# Side-chain swaps in a minibinder against TsaE

The target was the tRNA threonylcarbamoyladenosine biosynthesis protein TsaE from Candidatus Wildermuthbacteria, or possibly one domain of it. Its site combined a helix near the N-terminus, the following loop and a strand near the C-terminus.

Target sequence: MKKSIHSSSYKATQRIAKELAQTILKSPKRKGALVLALKGELGAGKTTFVQGLVKGLGIKENVLSPTFLIIKKYKIQDAKYKLQNLYHIDCYRLKSPGELLQLGWKEIIADPNNVVVVEWADHVKSIIPKDAVWLSFFHVRKQPKVRTIVITIPSRGTKL

Starting binder, 66 residues: MRRLSRAEKLREVRRFLEALSRALGVDDRRLLDRQLRALMADGDPDFRPERRRNGEAVFVVRIWPR

Here is the predicted structure of the unmutated complex.
């Protein structure tokens, strides 16, 4: 058996993402795209999460963060699900929301056939939909082998 | 922060999956049961709920090395 901190941590992160993807695939049609907004330092687990999400959506392509391309589109091949596309967006290089708007952000998030995962989403926070699921990724300073993910789930139909 | 007991973890993972399902409009008991088993596996994350302002469900997930 291989024993590695990186091996164990990345698999757990990918398992969480895979299960989120399974719930997303079962969701009824929305008015617009579901947005997963990721933030956190380099190396804290964002891209590992996206790799698990891609696998959980049944996408067989290898995933790297599209830091220079900014936007990468993947097709969801399983026709039994209503979702058609995953957009993987990396805002690391972006300095303002305006740059993402110019790349067709509004059209991407208006389409309920899309699921969108945004790395470095805090760089464009003002244009992230209010019903986005936010995930914040951290290293723990005094326990460098522990990873923390803070997941904020919107409360749409459960308000008082 | 300490690791959760198995009973505490089961409760928190269920709460997380239920909140996610509600937020996404999913009502699928078989999926939820399978997801519980998957996230309760050895080396799996610990979920800790922190209810935040305005009724949002916030979960702190700690991923421990094996």
């Amino acid at each position: 058996m291989k024993k590695s901190i990186h091996s164990s941590s990345y698999k757990a992160t990918q398992r969480i993402a895979k299960e989120l993807a399974q719930t997303i695939l079962k969701s009824p049609k929305r008015k617009g795209a579901l947005v997963l907004a990721l933030k956190g330092e380099l190396g804290a687990g964002k891209t590992t999460f996206v790799q698990g999400l891609v696998k959980g959506l049944g996408i067989k392509e290898n995933v790297l963060s599209p830091t220079f391309l900014i936007i990468k589109k993947y097709k969801i091949q399983d026709a039994k699900y209503k979702l058609q596309n995953l957009y993987h967006i990396d805002c690391y290089r972006l300095k303002s929301p305006g740059e993402l708007l110019q790349l067709g952000w509004k059209e991407i998030i208006a389409d309920p056939n899309n699921v969108v995962v945004v790395e470095w989403a805090d760089h464009v926070k003002s244009i992230i939909p209010k019903d986005a699921v936010w995930l914040s990724f951290f290293h723990v300073r005094k326990q460098p082998k522990v990873r923390t993910i803070v997941i904020t789930i919107p409360s749409r139909g459960t308000k008082l | 922060m300490r690791r959760l007991s198995r009973a505490e973890k089961l409760r928190e993972v269920r709460r997380f999956l239920e909140a996610l399902s509600r937020a996404l409009g999913v009502d699928d008991r078989r999926l939820l049961d399978r997801q519980l088993r998957a996230l309760m596996a050895d080396g799996d994350p610990d979920f800790r709920p922190e209810r935040r302002r305005n009724g949002e469900a916030v979960f702190v997930v700690r991923i421990w090395p094996r």

The binder's two helices lay against the target helix, while its second strand paired with target residues R147 to I153 through backbone hydrogen bonds. All structures and effects on binding described here were computed by a prediction model, and none was measured in a laboratory. Each design was compared with the parent sequence, the best up to that point, and its swaps were carried forward only if predicted binding improved. Swaps always refer to binder residues.

## 1. A57→V

A57→V left predicted binding unchanged. This second-strand position hydrogen-bonded to target I153 through its backbone, as valine also did. The larger side chain reached target L160, without evident benefit.

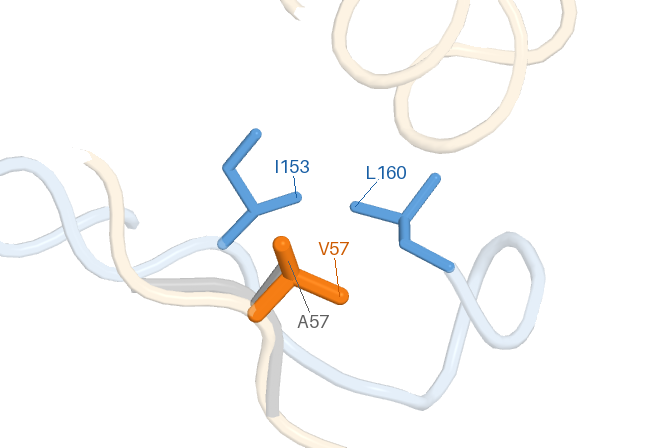
A57→V beside target I153 and L160, with the old side chain gray, the new one orange and target residues blue. The close-ups each come from a single predicted structure, whose polar contacts are dashed; a bond that most other predictions lack is treated as absent in the text.

## 2. A57→E

With A57→E, predicted binding was again about the same. Glutamate kept the bond to target I153, suggesting that the backbone mattered more here than side-chain size or charge.

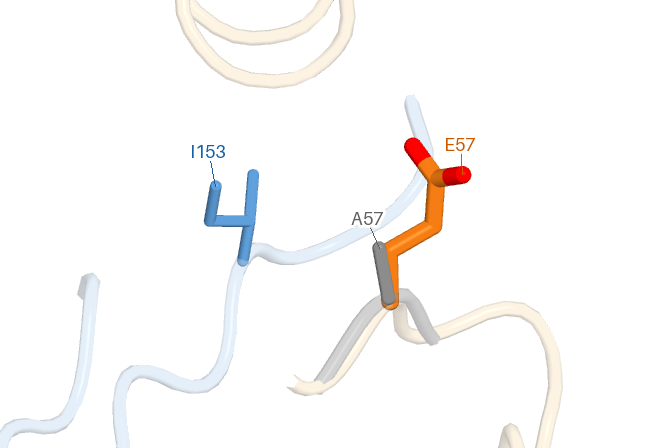
A57→E beside target I153.

## 3. L20→H/I63→V

L20→H/I63→V was predicted to impair binding severely, and the binder could not be placed reliably. In the parent sequence, first-helix L20 had rested on target L20 and T23, and second-strand I63 on target A12 and T13. A polar histidine and a shorter valine may have weakened both patches, but their effects could not be separated.

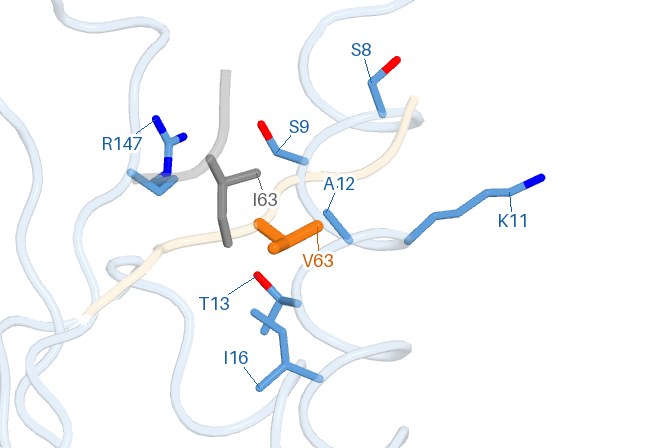
I63→V, overlaid on the parent's pose, near target A12, T13, I16 and R147.

## 4. A38→V/R66→Q

Predicted binding was unchanged by A38→V/R66→Q. In the second helix, valine settled against target R15 and E19, which alanine had only grazed. At the binder's C-terminus, glutamine brushed target S8 as lightly as arginine had.

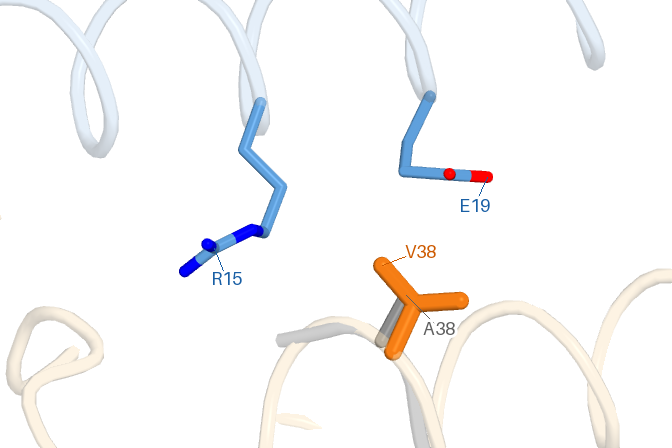
A38→V beside target R15 and E19.

## 5. V26→Y

V26→Y made predicted binding weaker. In the loop between the binder's helices, valine had fitted against target T23, K26 and S27, whereas tyrosine traded T23 for target P28. Binder D28 also lost its salt bridge to target K26, and binder L31 its contact with target Q22. The ring was probably too bulky for this corner.

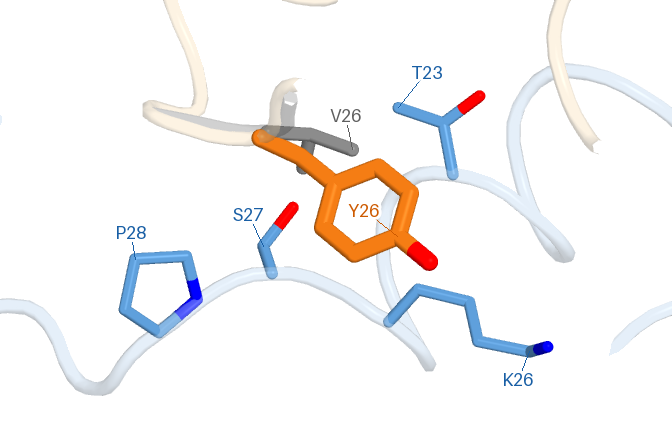
V26→Y among target T23, K26, S27 and P28.

## 6. S5→T

S5→T made no appreciable difference to predicted binding. Neither small hydroxyl side chain made lasting contact with the target from this N-terminal loop.

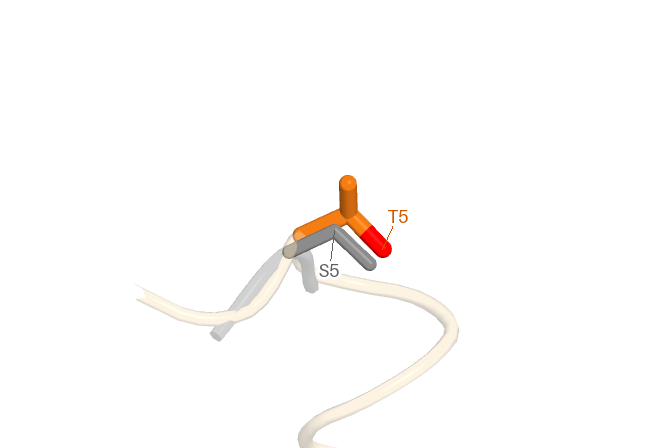
S5→T, with no target residue near enough to draw.

## 7. S21→M/V26→M

Predicted binding was reduced by S21→M/V26→M. First-helix M21 leaned on target T23, which serine had scarcely reached, and loop M26 kept valine's partners. Although contacts appeared elsewhere, binder F16 lost target I151 and I153, and binder L20 lost target L20. The two longer side chains may together have shifted the first helix off its hydrophobic seat.

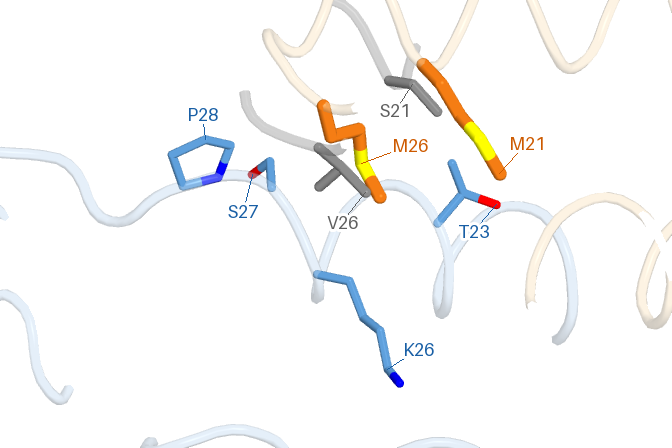
S21→M/V26→M near target T23, K26, S27 and P28.

## 8. A38→V/L39→F

A38→V/L39→F left predicted binding much as it was. Valine again met target R15 and E19, and binder Q35 gained a hydrogen bond to that glutamate. Phenylalanine covered target R15, I16 and E19 just as leucine had, so this part of the second helix seemed to tolerate extra bulk without profiting from it.

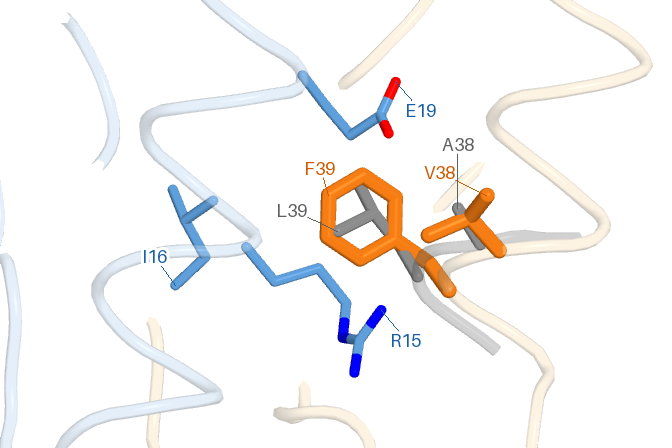
A38→V/L39→F against target R15, I16 and E19.

## 9. P45→I/R66→Q

P45→I/R66→Q was predicted to improve binding and gave the new parent sequence. In the first strand, proline had touched target I16, while isoleucine reached both A12 and I16, plausibly a fuller cover for that nonpolar patch. Binder Q66 now lay against target S8 and formed a backbone hydrogen bond to it, though binder L39 lost target I16. Either swap, or both, could have supplied the gain.

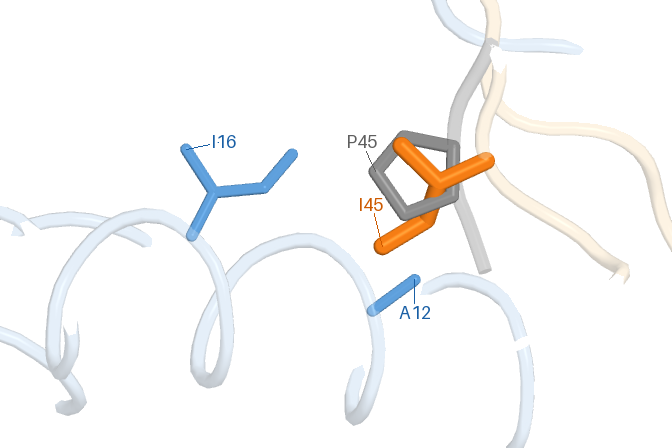
P45→I beside target A12 and I16.

## 10. E56→F/A57→V

Predicted binding held steady with E56→F/A57→V. In the second strand, phenylalanine added target I153 and P154 to glutamate's contact with T152, and valine preserved the backbone pairing. Wider coverage at this end of the strand apparently added little.

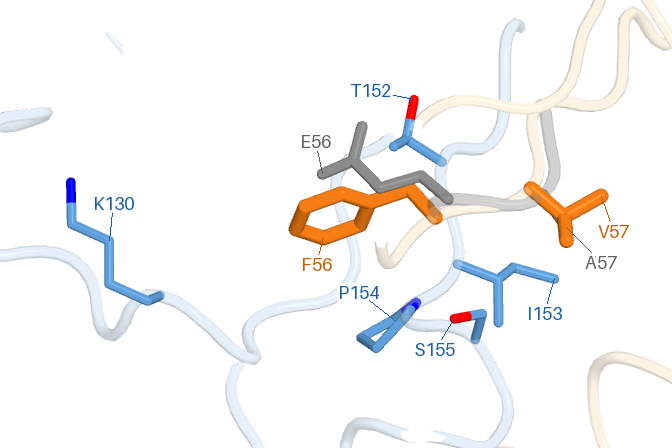
E56→F/A57→V near target T152, I153 and P154.

## 11. F59→M/I63→D

F59→M/I63→D was predicted to impair binding. Both strand positions kept their backbone bonds, but methionine lost the ring's packing against target I153. Aspartate hydrogen-bonded to target T13 while giving up isoleucine's contacts with target S9, I16 and I149. Between the swaps, binder V61 stopped packing against target I149 and I151. The new polar bonds probably could not repay the lost hydrophobic contact.

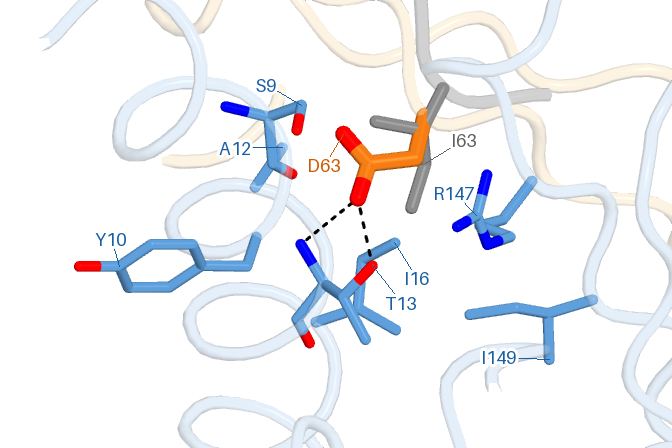
I63→D among target S9, A12, T13, I16, R147 and I149.

## 12. L39→I/E50→L

After L39→I/E50→L, predicted binding was unchanged. Isoleucine in the second helix touched target R15 as well as leucine's partner E19, a modest change between similar side chains. First-strand position 50 had no stable target contact with either residue.

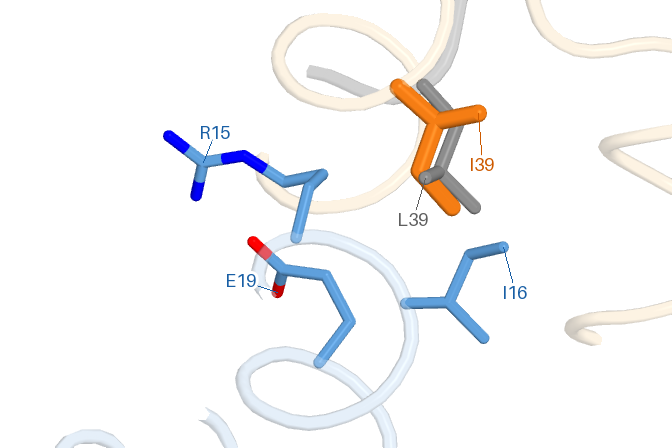
L39→I beside target R15, I16 and E19.

## 13. I45→K/R62→K

Predicted binding was weaker with I45→K/R62→K. Binder K45 abandoned isoleucine's contacts with target A12 and I16, and second-strand K62 lacked arginine's hydrogen bond to target T148. Farther away, binder L24 lost target I24 and L34. A charge likely suited the nonpolar patch beside position 45 poorly, although neither swap was tried alone.

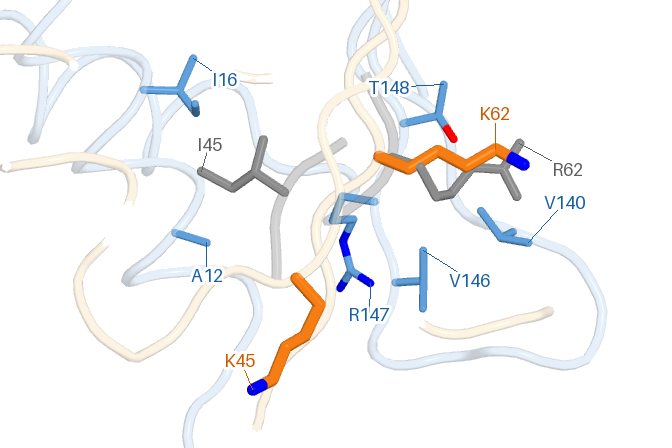
I45→K/R62→K near target A12, I16, R147 and T148.

## 14. R62→Q

R62→Q made predicted binding stronger and was carried forward. Glutamine gave up the hydrogen bond to target T148 and only skimmed target V146 to T148, so that bond appeared dispensable. Elsewhere, binder A38 gained contact with target E19, and binder L39 regained target I16. The local contacts did not explain the improvement.

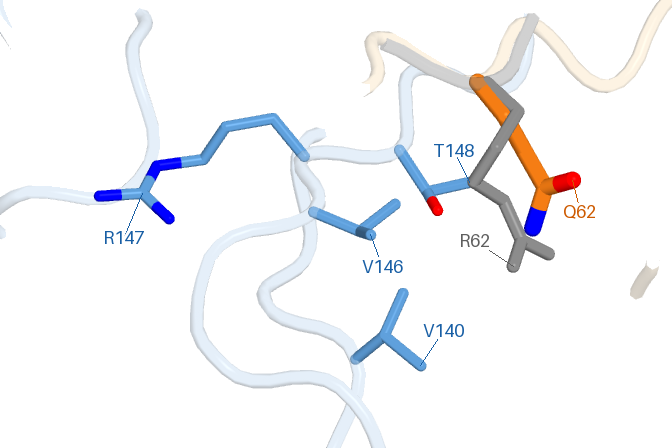
R62→Q near target V140, V146, R147 and T148.

## 15. D28→E/P49→L

Predicted binding was improved by D28→E/P49→L, and both swaps joined the parent sequence. In the loop between the helices, glutamate kept the salt bridge to target K26 and also lay against that lysine, perhaps thanks to its extra methylene. Binder G55 lost its backbone bond to target S155. First-strand position 49 had no persistent target contact before or after, but replacing proline could have altered the backbone, so the credit remained unassigned.

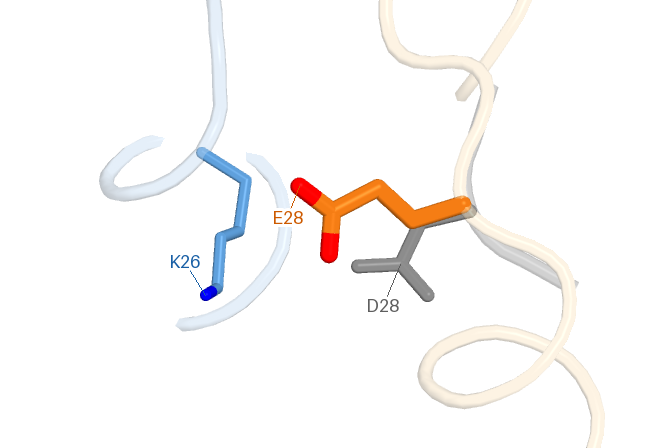
D28→E beside target K26.

## 16. L31→F/A38→V

L31→F/A38→V produced no clear change in predicted binding. In the second helix, phenylalanine added target T23 to leucine's partners Q22 and K26, and valine added target R15. Binder E28, Q35 and L39 each lost some packing, so gains and losses may have cancelled.

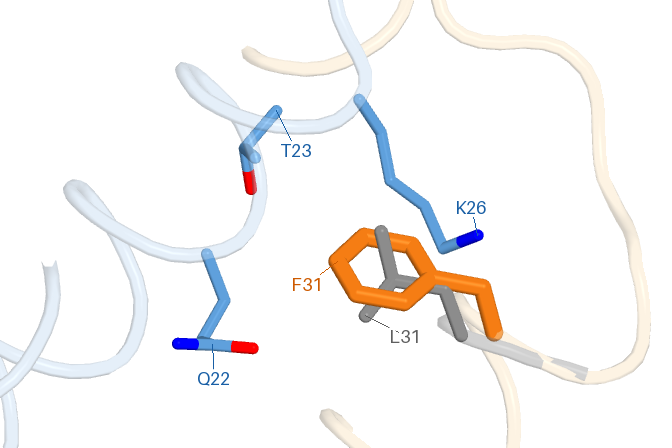
L31→F against target Q22, T23 and K26.

## 17. L24→A/A57→H

Predicted binding was far weaker with L24→A/A57→H, and no dependable arrangement of the complex emerged. First-helix L24 had nestled among target T23, I24 and L34, a space alanine would struggle to fill. Since position 57 had tolerated valine and glutamate, losing leucine was the likelier cause, though histidine could not be excluded.

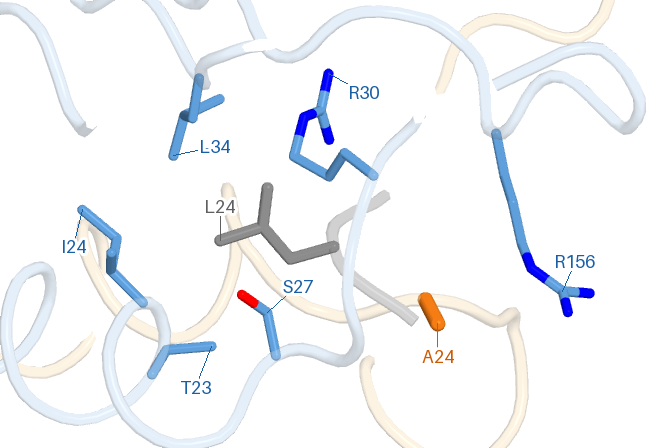
L24→A, overlaid on the parent's pose, near target T23, I24 and L34.

## 18. L31→A/I63→K

L31→A/I63→K greatly reduced predicted binding and left the binder's placement uncertain. Binder L31 had lain against target Q22 and K26, and binder I63 among target S9, A12, T13, I16 and R147. Alanine presumably removed helix packing while lysine brought a long, charged side chain into a snug site, but their shares were unknown.

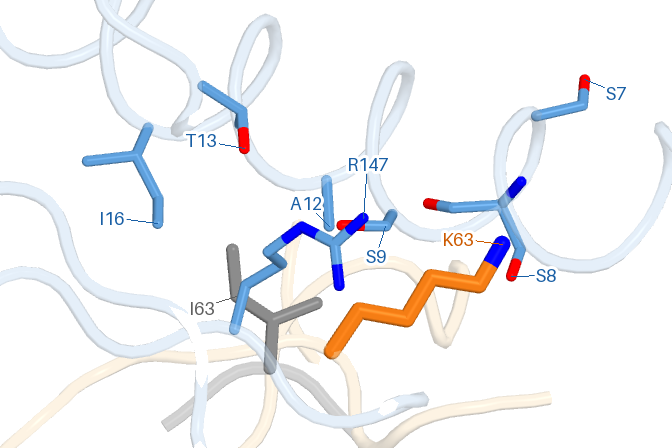
I63→K, overlaid on the parent's pose, near target S9, A12, T13, I16 and R147.

## The best design and what the predictions favored

Design 15 was the best overall, carrying D28→E/P45→I/P49→L/R62→Q/R66→Q. Its predicted binding was far stronger than the starting binder's, and its interface was modelled with confidence.

Final sequence: MRRLSRAEKLREVRRFLEALSRALGVDERRLLDRQLRALMADGDIDFRLERRRNGEAVFVVQIWPQ

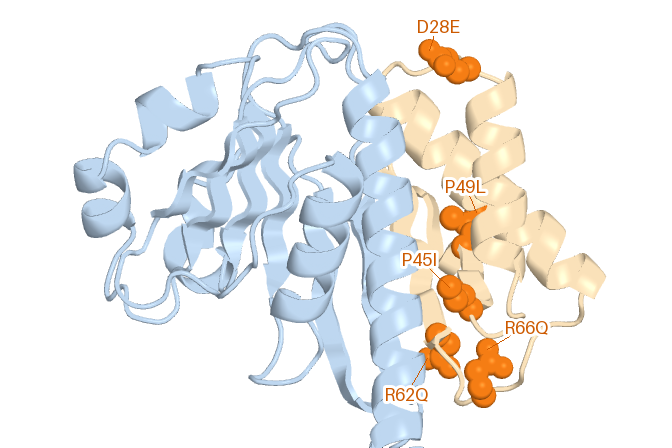
The final complex, with the target pale blue, the binder pale orange and side chains that differ from the start as orange spheres.

The predictions favored a binder strand paired with the target's through the backbone at binder positions 57, 59, 61 and 63, supported by hydrophobic side chains. Binder F16, F59 and V61 covered the target strand's isoleucines, binder I45 and I63 shared target A12 and I16, and binder L20 and L24 sat around target T23.

Charged and polar partners completed the modelled interface: binder E28 with target K26, binder R34 and Q35 with target E19, and binder D42 and D44 with target R15. Single swaps favored glutamine over arginine at binder position 62 and compact valine over tyrosine at 26.

Extra bulk at binder positions 31, 38, 39, 56 and 57 brought no predicted gain. The predictions argued against large side chains at 26 and, on the evidence of paired swaps only, against charges at 45 or 63, a polar residue at 20, a small one at 24 and loss of the ring at 59.